Target, an actinomycete deazaflavin-dependent nitroreductase: MTTDSLKSRFLQLGRHRAVARAIRATVPLDKAVTRLSGGRVHLVPEALLPQITLTTVGRRSGVARAVPLLYVHDGEDFVVIASNFGQEKHPAWSYNLEANPDAEVLLGTRRIPVHAQRMSEADRKRLWPSITAMWPAYDDYIDWAGDRTIKLYRLTPR

Starting minibinder, 63 residues: QSAEEILASLSYEDLMKFTIMFKMYLFENPELAEELADDDDDEDEEEEKFNKILDKFVHMQFP

Here is the predicted structure of the unmutated complex.
Amino acid sequence: MTTDSLKSRFLQLGRHRAVARAIRATVPLDKAVTRLSGGRVHLVPEALLPQITLTTVGRRSGVARAVPLLYVHDGEDFVVIASNFGQEKHPAWSYNLEANPDAEVLLGTRRIPVHAQRMSEADRKRLWPSITAMWPAYDDYIDWAGDRTIKLYRLTPR
Amino acid sequence: QSAEEILASLSYEDLMKFTIMFKMYLFENPELAEELADDDDDEDEEEEKFNKILDKFVHMQFP
Repeated sequence: MTTDSLKSRFLQLGRHRAVARAIRATVPLDKAVTRLSGGRVHLVPEALLPQITLTTVGRRSGVARAVPLLYVHDGEDFVVIASNFGQEKHPAWSYNLEANPDAEVLLGTRRIPVHAQRMSEADRKRLWPSITAMWPAYDDYIDWAGDRTIKLYRLTPR
Repeated sequence: QSAEEILASLSYEDLMKFTIMFKMYLFENPELAEELADDDDDEDEEEEKFNKILDKFVHMQFP
């Protein structure tokens, strides 16, 4: 069994709603483990999927809130997708960025301050092929989200 | 001793083992997995739900 065959099976499993919900259920564990390990421990190996931890300022609390996210590159910028696994509500971190666009990316053990900007529909169109090449389930998340437009954010190192 | 304090005391290897065991626990307890998968409007309430489940599991493993 080849590594490419295992990765392909993993990516296709992600397109099942029950699997997406199971992955969502592990997000709080990933948050806790990443925090306690200083970024050395992740639930999804970095070799399988590109991932960061995004720390935003909680829009109500003012307290730092960390969330594990997949990303793609756009030049030197990170691009993250506010899919919330196709759920009807926008993820909390999306609202946090709208209120305070200053954030931090943890890439492995590197802490990178960033500035967030919501991306245009033209940018979304341009990047969507690379996003679904990375994680095909994003097409399913659009369908599952109904009327909610899944937002993209550009994270520019500063 | 809180669940977080117990987990913070674990070696890297033991924390990795714990994550696998917790995933198996959720697999065996789909109602808990669904509770964690549901949307929550409040990040504090989401964390509270997780901490209750985590606390129960940690104290099963480290009585």

The site has two kinds of surface. Target Ala25, Pro28, Leu29, Ala32, Val33, Leu36, Val41 and Leu43 form a hydrophobic strip, bordered by Arg21, Arg24, Arg35 and Arg40. A more polar region includes target Arg60, Arg65, Asn84, Gln87 and Lys89. The binder covers the strip with side chains from four helices, and meets the polar region with an acidic loop and the start of helix 4. All structures and changes in binding here are computed, not measured.

The predicted effect of Thr19Tyr + Leu36Trp + Asp42Gln on binding, judged against the starting design, is a reduction. Originally, binder Thr19 in helix 2 nestles against target Leu29, Val33 and Leu43. Binder Leu36 in helix 3 rests on target Ala25 and makes a backbone hydrogen bond to Arg24, while Asp42 in the binder's loop only grazes target Arg60. The variant cannot be placed reliably on the target. Two bulky aromatics may crowd the strip, but no single mutation can be blamed.

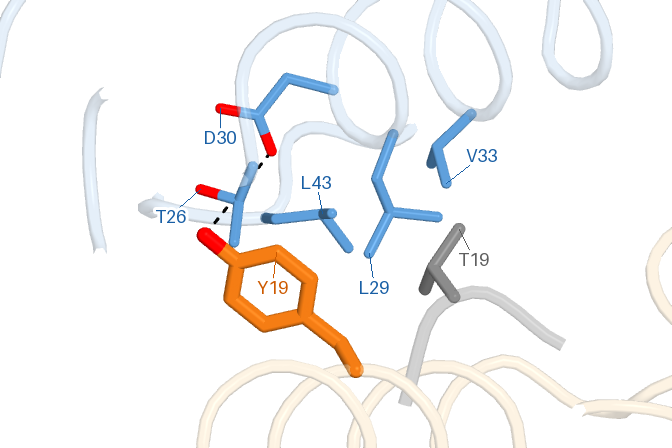
Thr19Tyr near target Leu29, Val33 and Leu43, with the old side chain gray, the new one orange and target residues blue. Here and below, any dashes link polar atoms that lie close in one sampled model; the description keeps to bonds found in a majority of the models.

Against the starting design, the Tyr12Asp variant wins on predicted affinity. Binder Tyr12, in helix 2, lies against target Arg40 and Val41. Aspartate keeps both contacts and adds a salt bridge to Arg40, suggesting that a complementary charge is worth more than a ring at this edge. Elsewhere, binder Lys23 gains contact with target Leu43, and binder Ala37 loses a backbone hydrogen bond to target Gln87. This variant becomes the current lead.

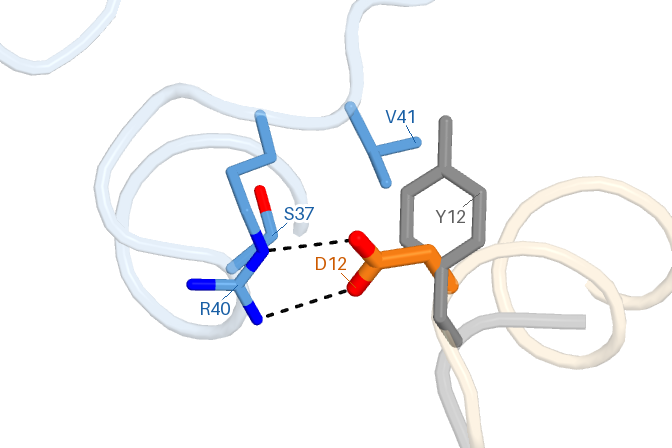
Tyr12Asp beside target Ser37, Arg40 and Val41.

Phe22Glu, in binder helix 2, is predicted to weaken binding greatly relative to the current lead. The phenylalanine covers target Leu29, which glutamate hardly reaches. Other binder residues pick up packing contacts, but the salt bridge from binder Glu46 to target Arg24 disappears. The likely cost is replacing a nonpolar cover on the strip with a charge that prefers water. Phe22 stays.

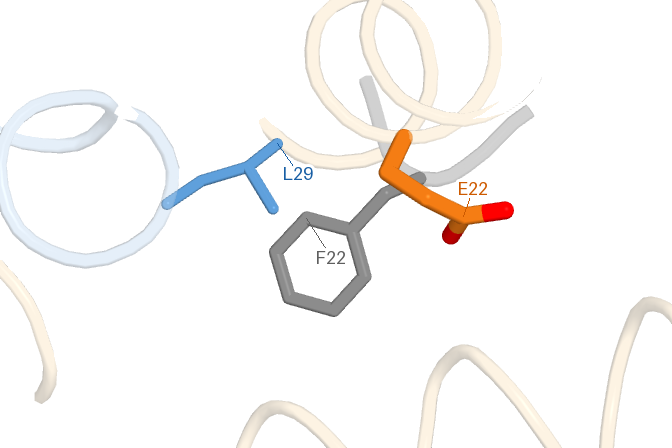
Phe22Glu next to target Leu29.

The computed effect of Met16Arg + Thr19Ala + Glu43Asp, judged against the current lead, is an improvement in binding. In binder helix 2, Arg16 leans on target Val41 as methionine did, while Ala19 largely withdraws from target Leu29, Val33 and Leu43. In helix 4, binder Asp43 still sits against target Arg65 and Ala92, but has a hydrogen bond to Asn96 in place of the glutamate's salt bridge to Arg65. This variant cannot apportion the credit, and all three mutations are carried forward.

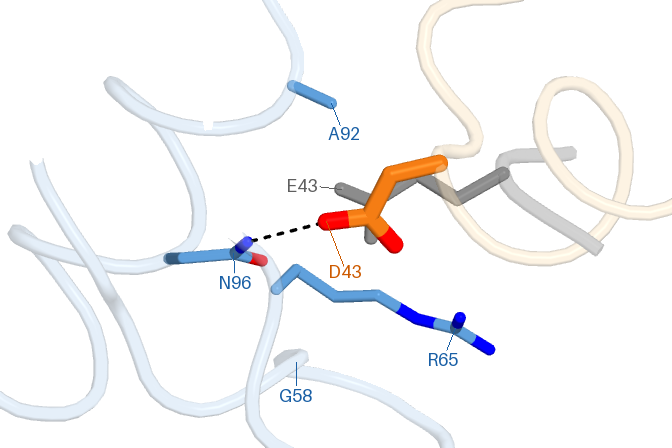
Glu43Asp among target Arg65, Ala92 and Asn96.

Against the current lead, the Glu4Asp variant roughly ties on predicted affinity. Either acid at this helix 1 position forms a salt bridge with target Arg35, whose flexible side chain can presumably accommodate a shorter partner. The lead keeps Glu4.

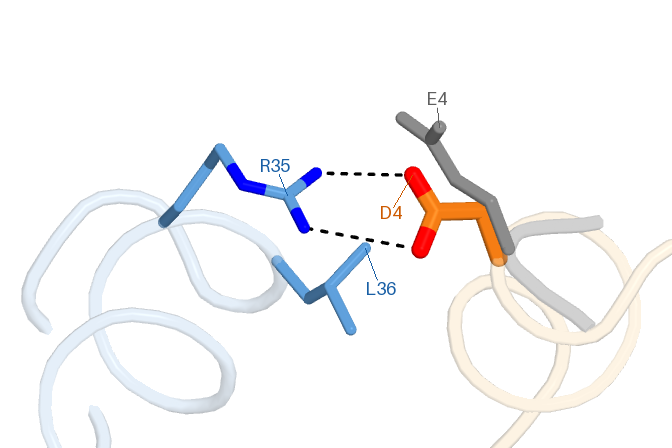
Glu4Asp near target Arg35 and Leu36.

Ala37Phe, in binder helix 3, sharply weakens modelled binding. The alanine tucks against target Arg21, Arg24 and Ala25, and in the current lead it again makes a backbone hydrogen bond to target Gln87. Phenylalanine touches both arginines and Gln87 but gives up Ala25 and that bond. Its binder neighbors suffer too: Leu36 and Asp39 lose backbone hydrogen bonds to target Arg24 and Gln87, respectively, and binder Asp38 loses its salt bridge to target Arg21. The ring seems too large to let this segment settle, and it is not kept.

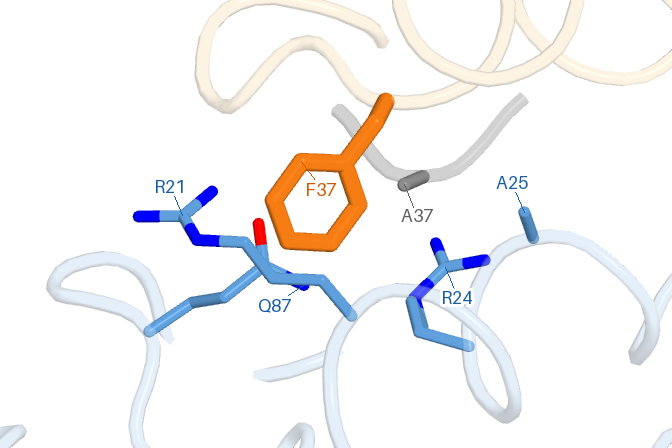
Ala37Phe with target Arg21, Arg24, Ala25 and Gln87.

The expected effect of Arg16Ala on binding, compared with the current lead, is a reduction. Binder Arg16 lies along target Val41, whereas alanine makes only glancing contact. Farther away, binder Asp39 loses its packing against target Gln87 and Lys89. A methyl group is probably too short to span the gap from helix 2 to the target loop, so Arg16 is retained.

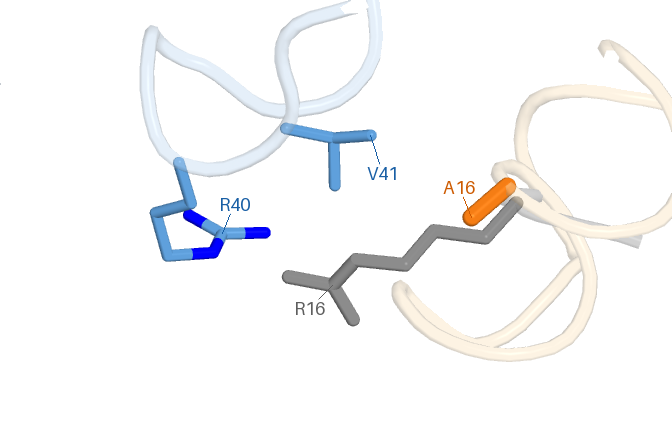
Arg16Ala opposite target Arg40 and Val41.

Against the current lead, the Arg16Trp variant loses on computed affinity. Tryptophan still contacts target Val41, so reaching that residue is not enough. Backbone hydrogen bonds from binder Leu36, Ala37 and Asp41 to target Arg24, Gln87 and Arg59 are lost. Together with the alanine result, this suggests that the position suits a long, flexible side chain, and that a rigid ring shifts how the binder sits. The lead is unchanged.

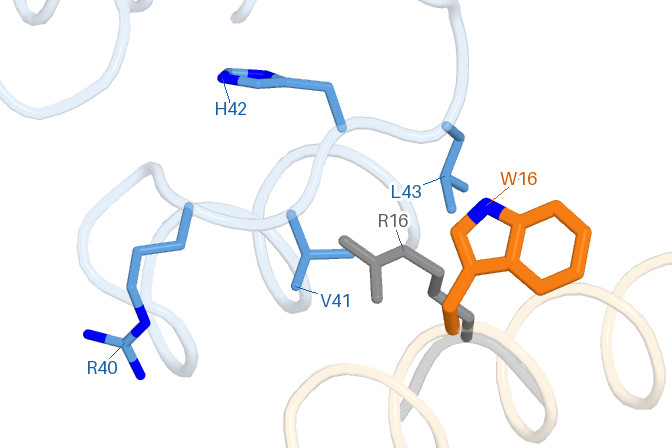
Arg16Trp alongside target Arg40, Val41, His42 and Leu43.

Asp38Phe, in the binder's loop, is predicted to weaken binding. The aspartate's salt bridge with target Arg21 gives way to faint contacts between the ring and target Arg24 and Pro28. Binder Asp42 gains a salt bridge to target Arg65, but binder Ala37 and Asp39 lose their backbone hydrogen bonds to target Gln87. The ring apparently finds too little packing to repay the polar contacts it disturbs, and the variant is set aside.

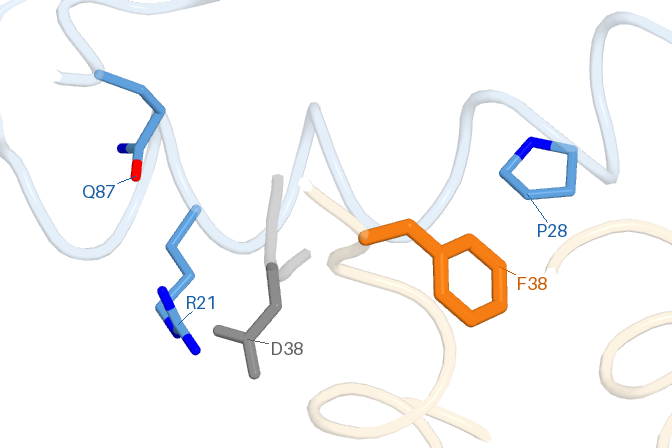
Asp38Phe near target Arg21, Pro28 and Gln87.

The modelled effect of Ala37Gly, judged against the current lead, is a large reduction in binding. Glycine makes a backbone hydrogen bond to target Arg24, but the alanine's packing against target Arg21, Arg24 and Ala25 is gone. Binder Leu36, Asp38 and Asp39 lose the same polar contacts as with Ala37Phe. Removing the methyl plausibly leaves a gap and loosens the end of helix 3, since glycine is a poor helix former. Ala37 stays.

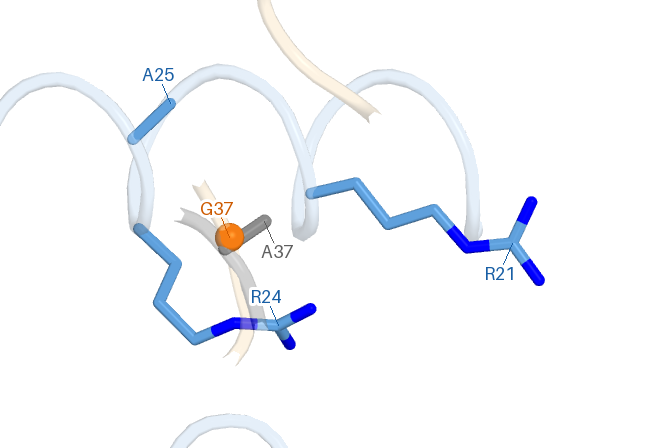
Ala37Gly facing target Arg21, Arg24 and Ala25.

Against the current lead, the Leu36Asp + Ala37Gly + Asp55Glu variant loses heavily on predicted affinity. In the lead, binder Leu36 and Ala37 both rest on target Ala25, while binder Asp55 in helix 4 has no consistent partner on the target. No dependable bound arrangement emerges for the variant. Ala37Gly is already very costly alone, so the result says little about the other two mutations, although a charge would be a poor chemical match for target Ala25. None is adopted.

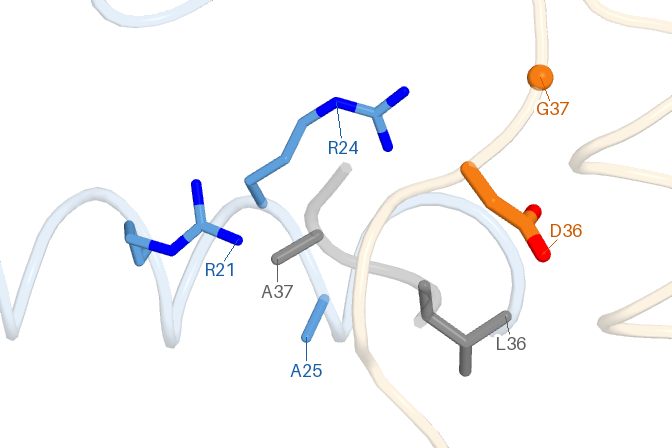
Leu36Asp + Ala37Gly, overlaid on the current lead's pose, with target Arg21, Arg24 and Ala25.

Ala37Asp in the binder greatly weakens computed binding. Aspartate forms salt bridges with target Arg21 and Arg24, but no longer fits against Ala25. Meanwhile, binder Glu34 and Asp38 lose their own bridges to target Arg21, and binder Asp39 loses its backbone hydrogen bond to target Gln87. The new charge seems to displace existing partners. With phenylalanine, glycine and aspartate all faring badly, a snug fit for a methyl group is the simplest reading, and the lead keeps alanine.

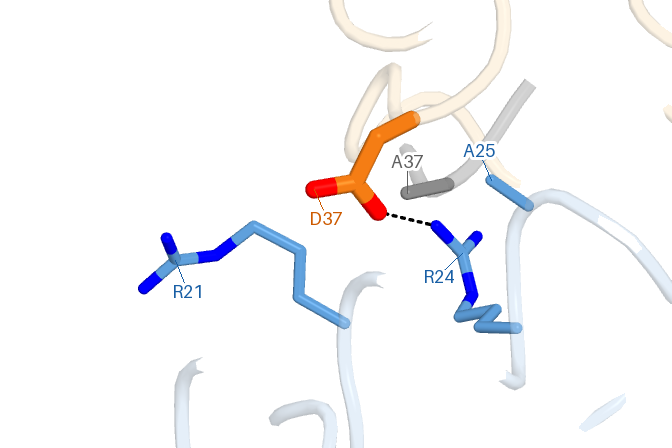
Ala37Asp beside target Arg21, Arg24 and Ala25.

The predicted effect of Asp42Gln + Asp43Met + Asp44Arg is a steep reduction in binding from the current lead. Beforehand, binder Asp42 pairs with target Arg60, binder Asp43 hydrogen-bonds to target Asn96, and binder Asp44 engages target Ser61 and Arg65. The variant's placement is too uncertain to read new contacts. Removing three acids where the loop enters helix 4, and adding a positive charge, probably spoils the match to these target arginines. The individual costs are unresolved, and all three aspartates stay.

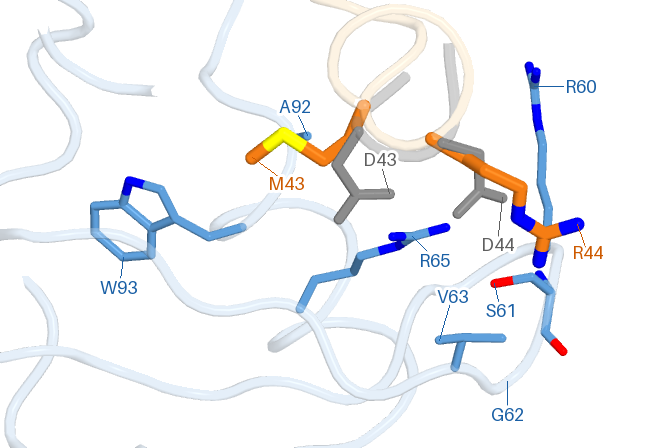
Asp43Met + Asp44Arg, overlaid on the current lead's pose, near target Arg60, Ser61, Arg65 and Ala92.

Against the current lead, the Glu4Gln + Glu34Gln + Phe50Arg variant loses by a wide margin on modelled affinity. Binder Glu4 and Glu34 form salt bridges with target Arg35 and Arg21, and Phe50 in binder helix 4 covers target Pro28, Leu29 and Ala32. The variant has no trustworthy docked structure. Neutral amides cannot replace those charge pairs, and arginine is ill suited to a nonpolar patch, so either kind of change could contribute. The lead stands.

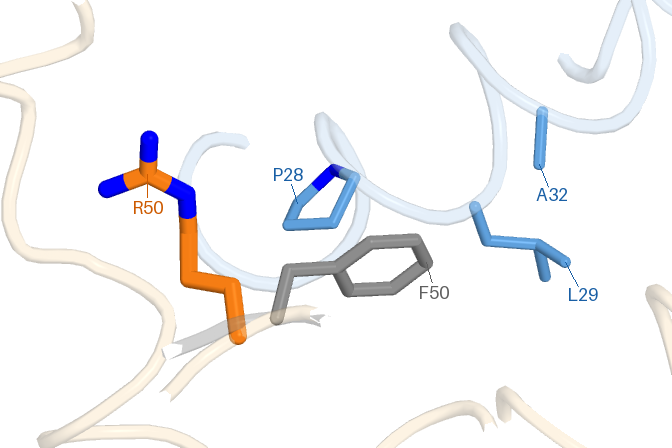
Phe50Arg with target Pro28, Leu29 and Ala32.

Asp40Ser, in the binder's loop, is predicted to strengthen binding greatly. The aspartate only brushes target Lys89, and serine makes similarly light contact with target Asn84, Lys89, His90 and Pro91. Binder Ala37 loses its backbone hydrogen bond to target Gln87. These contacts do not explain the gain. One possibility is that a small neutral residue eases repulsion within a run of acids. This variant becomes the current lead.

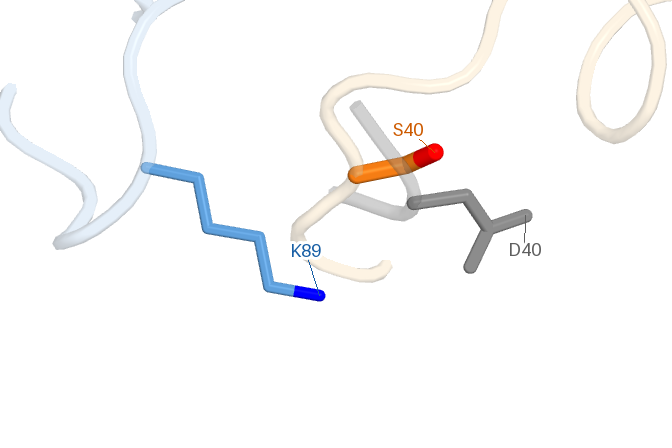
Asp40Ser next to target Lys89.

The computed effect of Asp38Tyr on binding, judged against this new lead, is about neutral. Binder Asp38 now only skims target Arg21, Arg24 and Gln87, and tyrosine likewise skims the latter two. Asp38Phe removed a salt bridge, whereas here there is no steady bridge to lose, which may be why a ring is tolerated. Asp38 is kept.

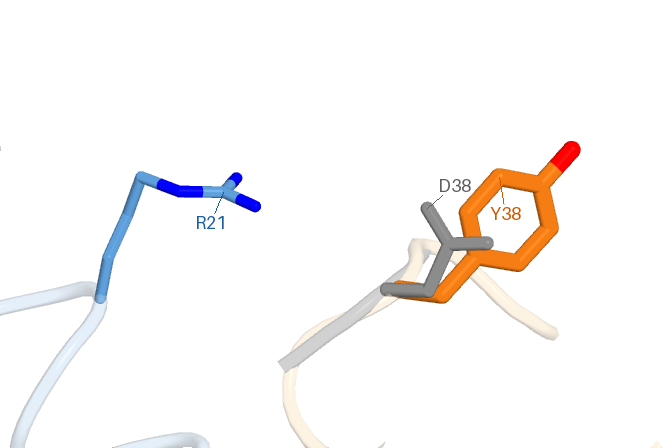
Asp38Tyr near target Arg21.

The best design carries Tyr12Asp + Met16Arg + Thr19Ala + Asp40Ser + Glu43Asp. It is predicted to bind far better than the starting design, and its interface is modelled with confidence.

Final sequence: QSAEEILASLSDEDLRKFAIMFKMYLFENPELAEELADDSDDDDEEEEKFNKILDKFVHMQFP

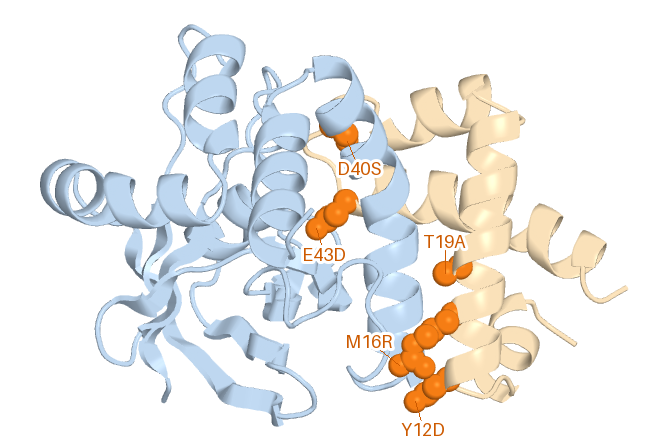
The final complex, with the target pale blue, the binder pale orange and side chains that differ from the start as orange spheres.

Against this target, the predictions favor nonpolar cover over the hydrophobic strip, with acids facing the surrounding basic residues. Binder Leu7, Leu15, Phe22, Leu36 and Phe50 supply the cover, although only Phe22 is tested alone. Binder position 37 favors alanine, fitted against target Arg21, Arg24 and Ala25. At the other end of the strip, the preferred binder residues are aspartate at 12, pairing with target Arg40, and a long, flexible arginine at 16, which in the final model lies on target Val41 and hydrogen-bonds to the Arg40 backbone.

In the polar region, binder Asp39 hydrogen-bonds to target Asn84 and the Gln87 to Lys89 stretch, while binder Asp42, Asp43 and Asp44 engage target Arg60, Asn96 and Arg65. Acids appear most useful where they have a definite partner, and binder position 40, which lacks one, does much better as serine. Binder position 4 accepts either acid, and 38 tolerates tyrosine in the final background. The predictions disfavor an acid at 22, alanine or tryptophan at 16, bulk, charge or glycine at 37, and wholesale replacement of the acids at 42 to 44.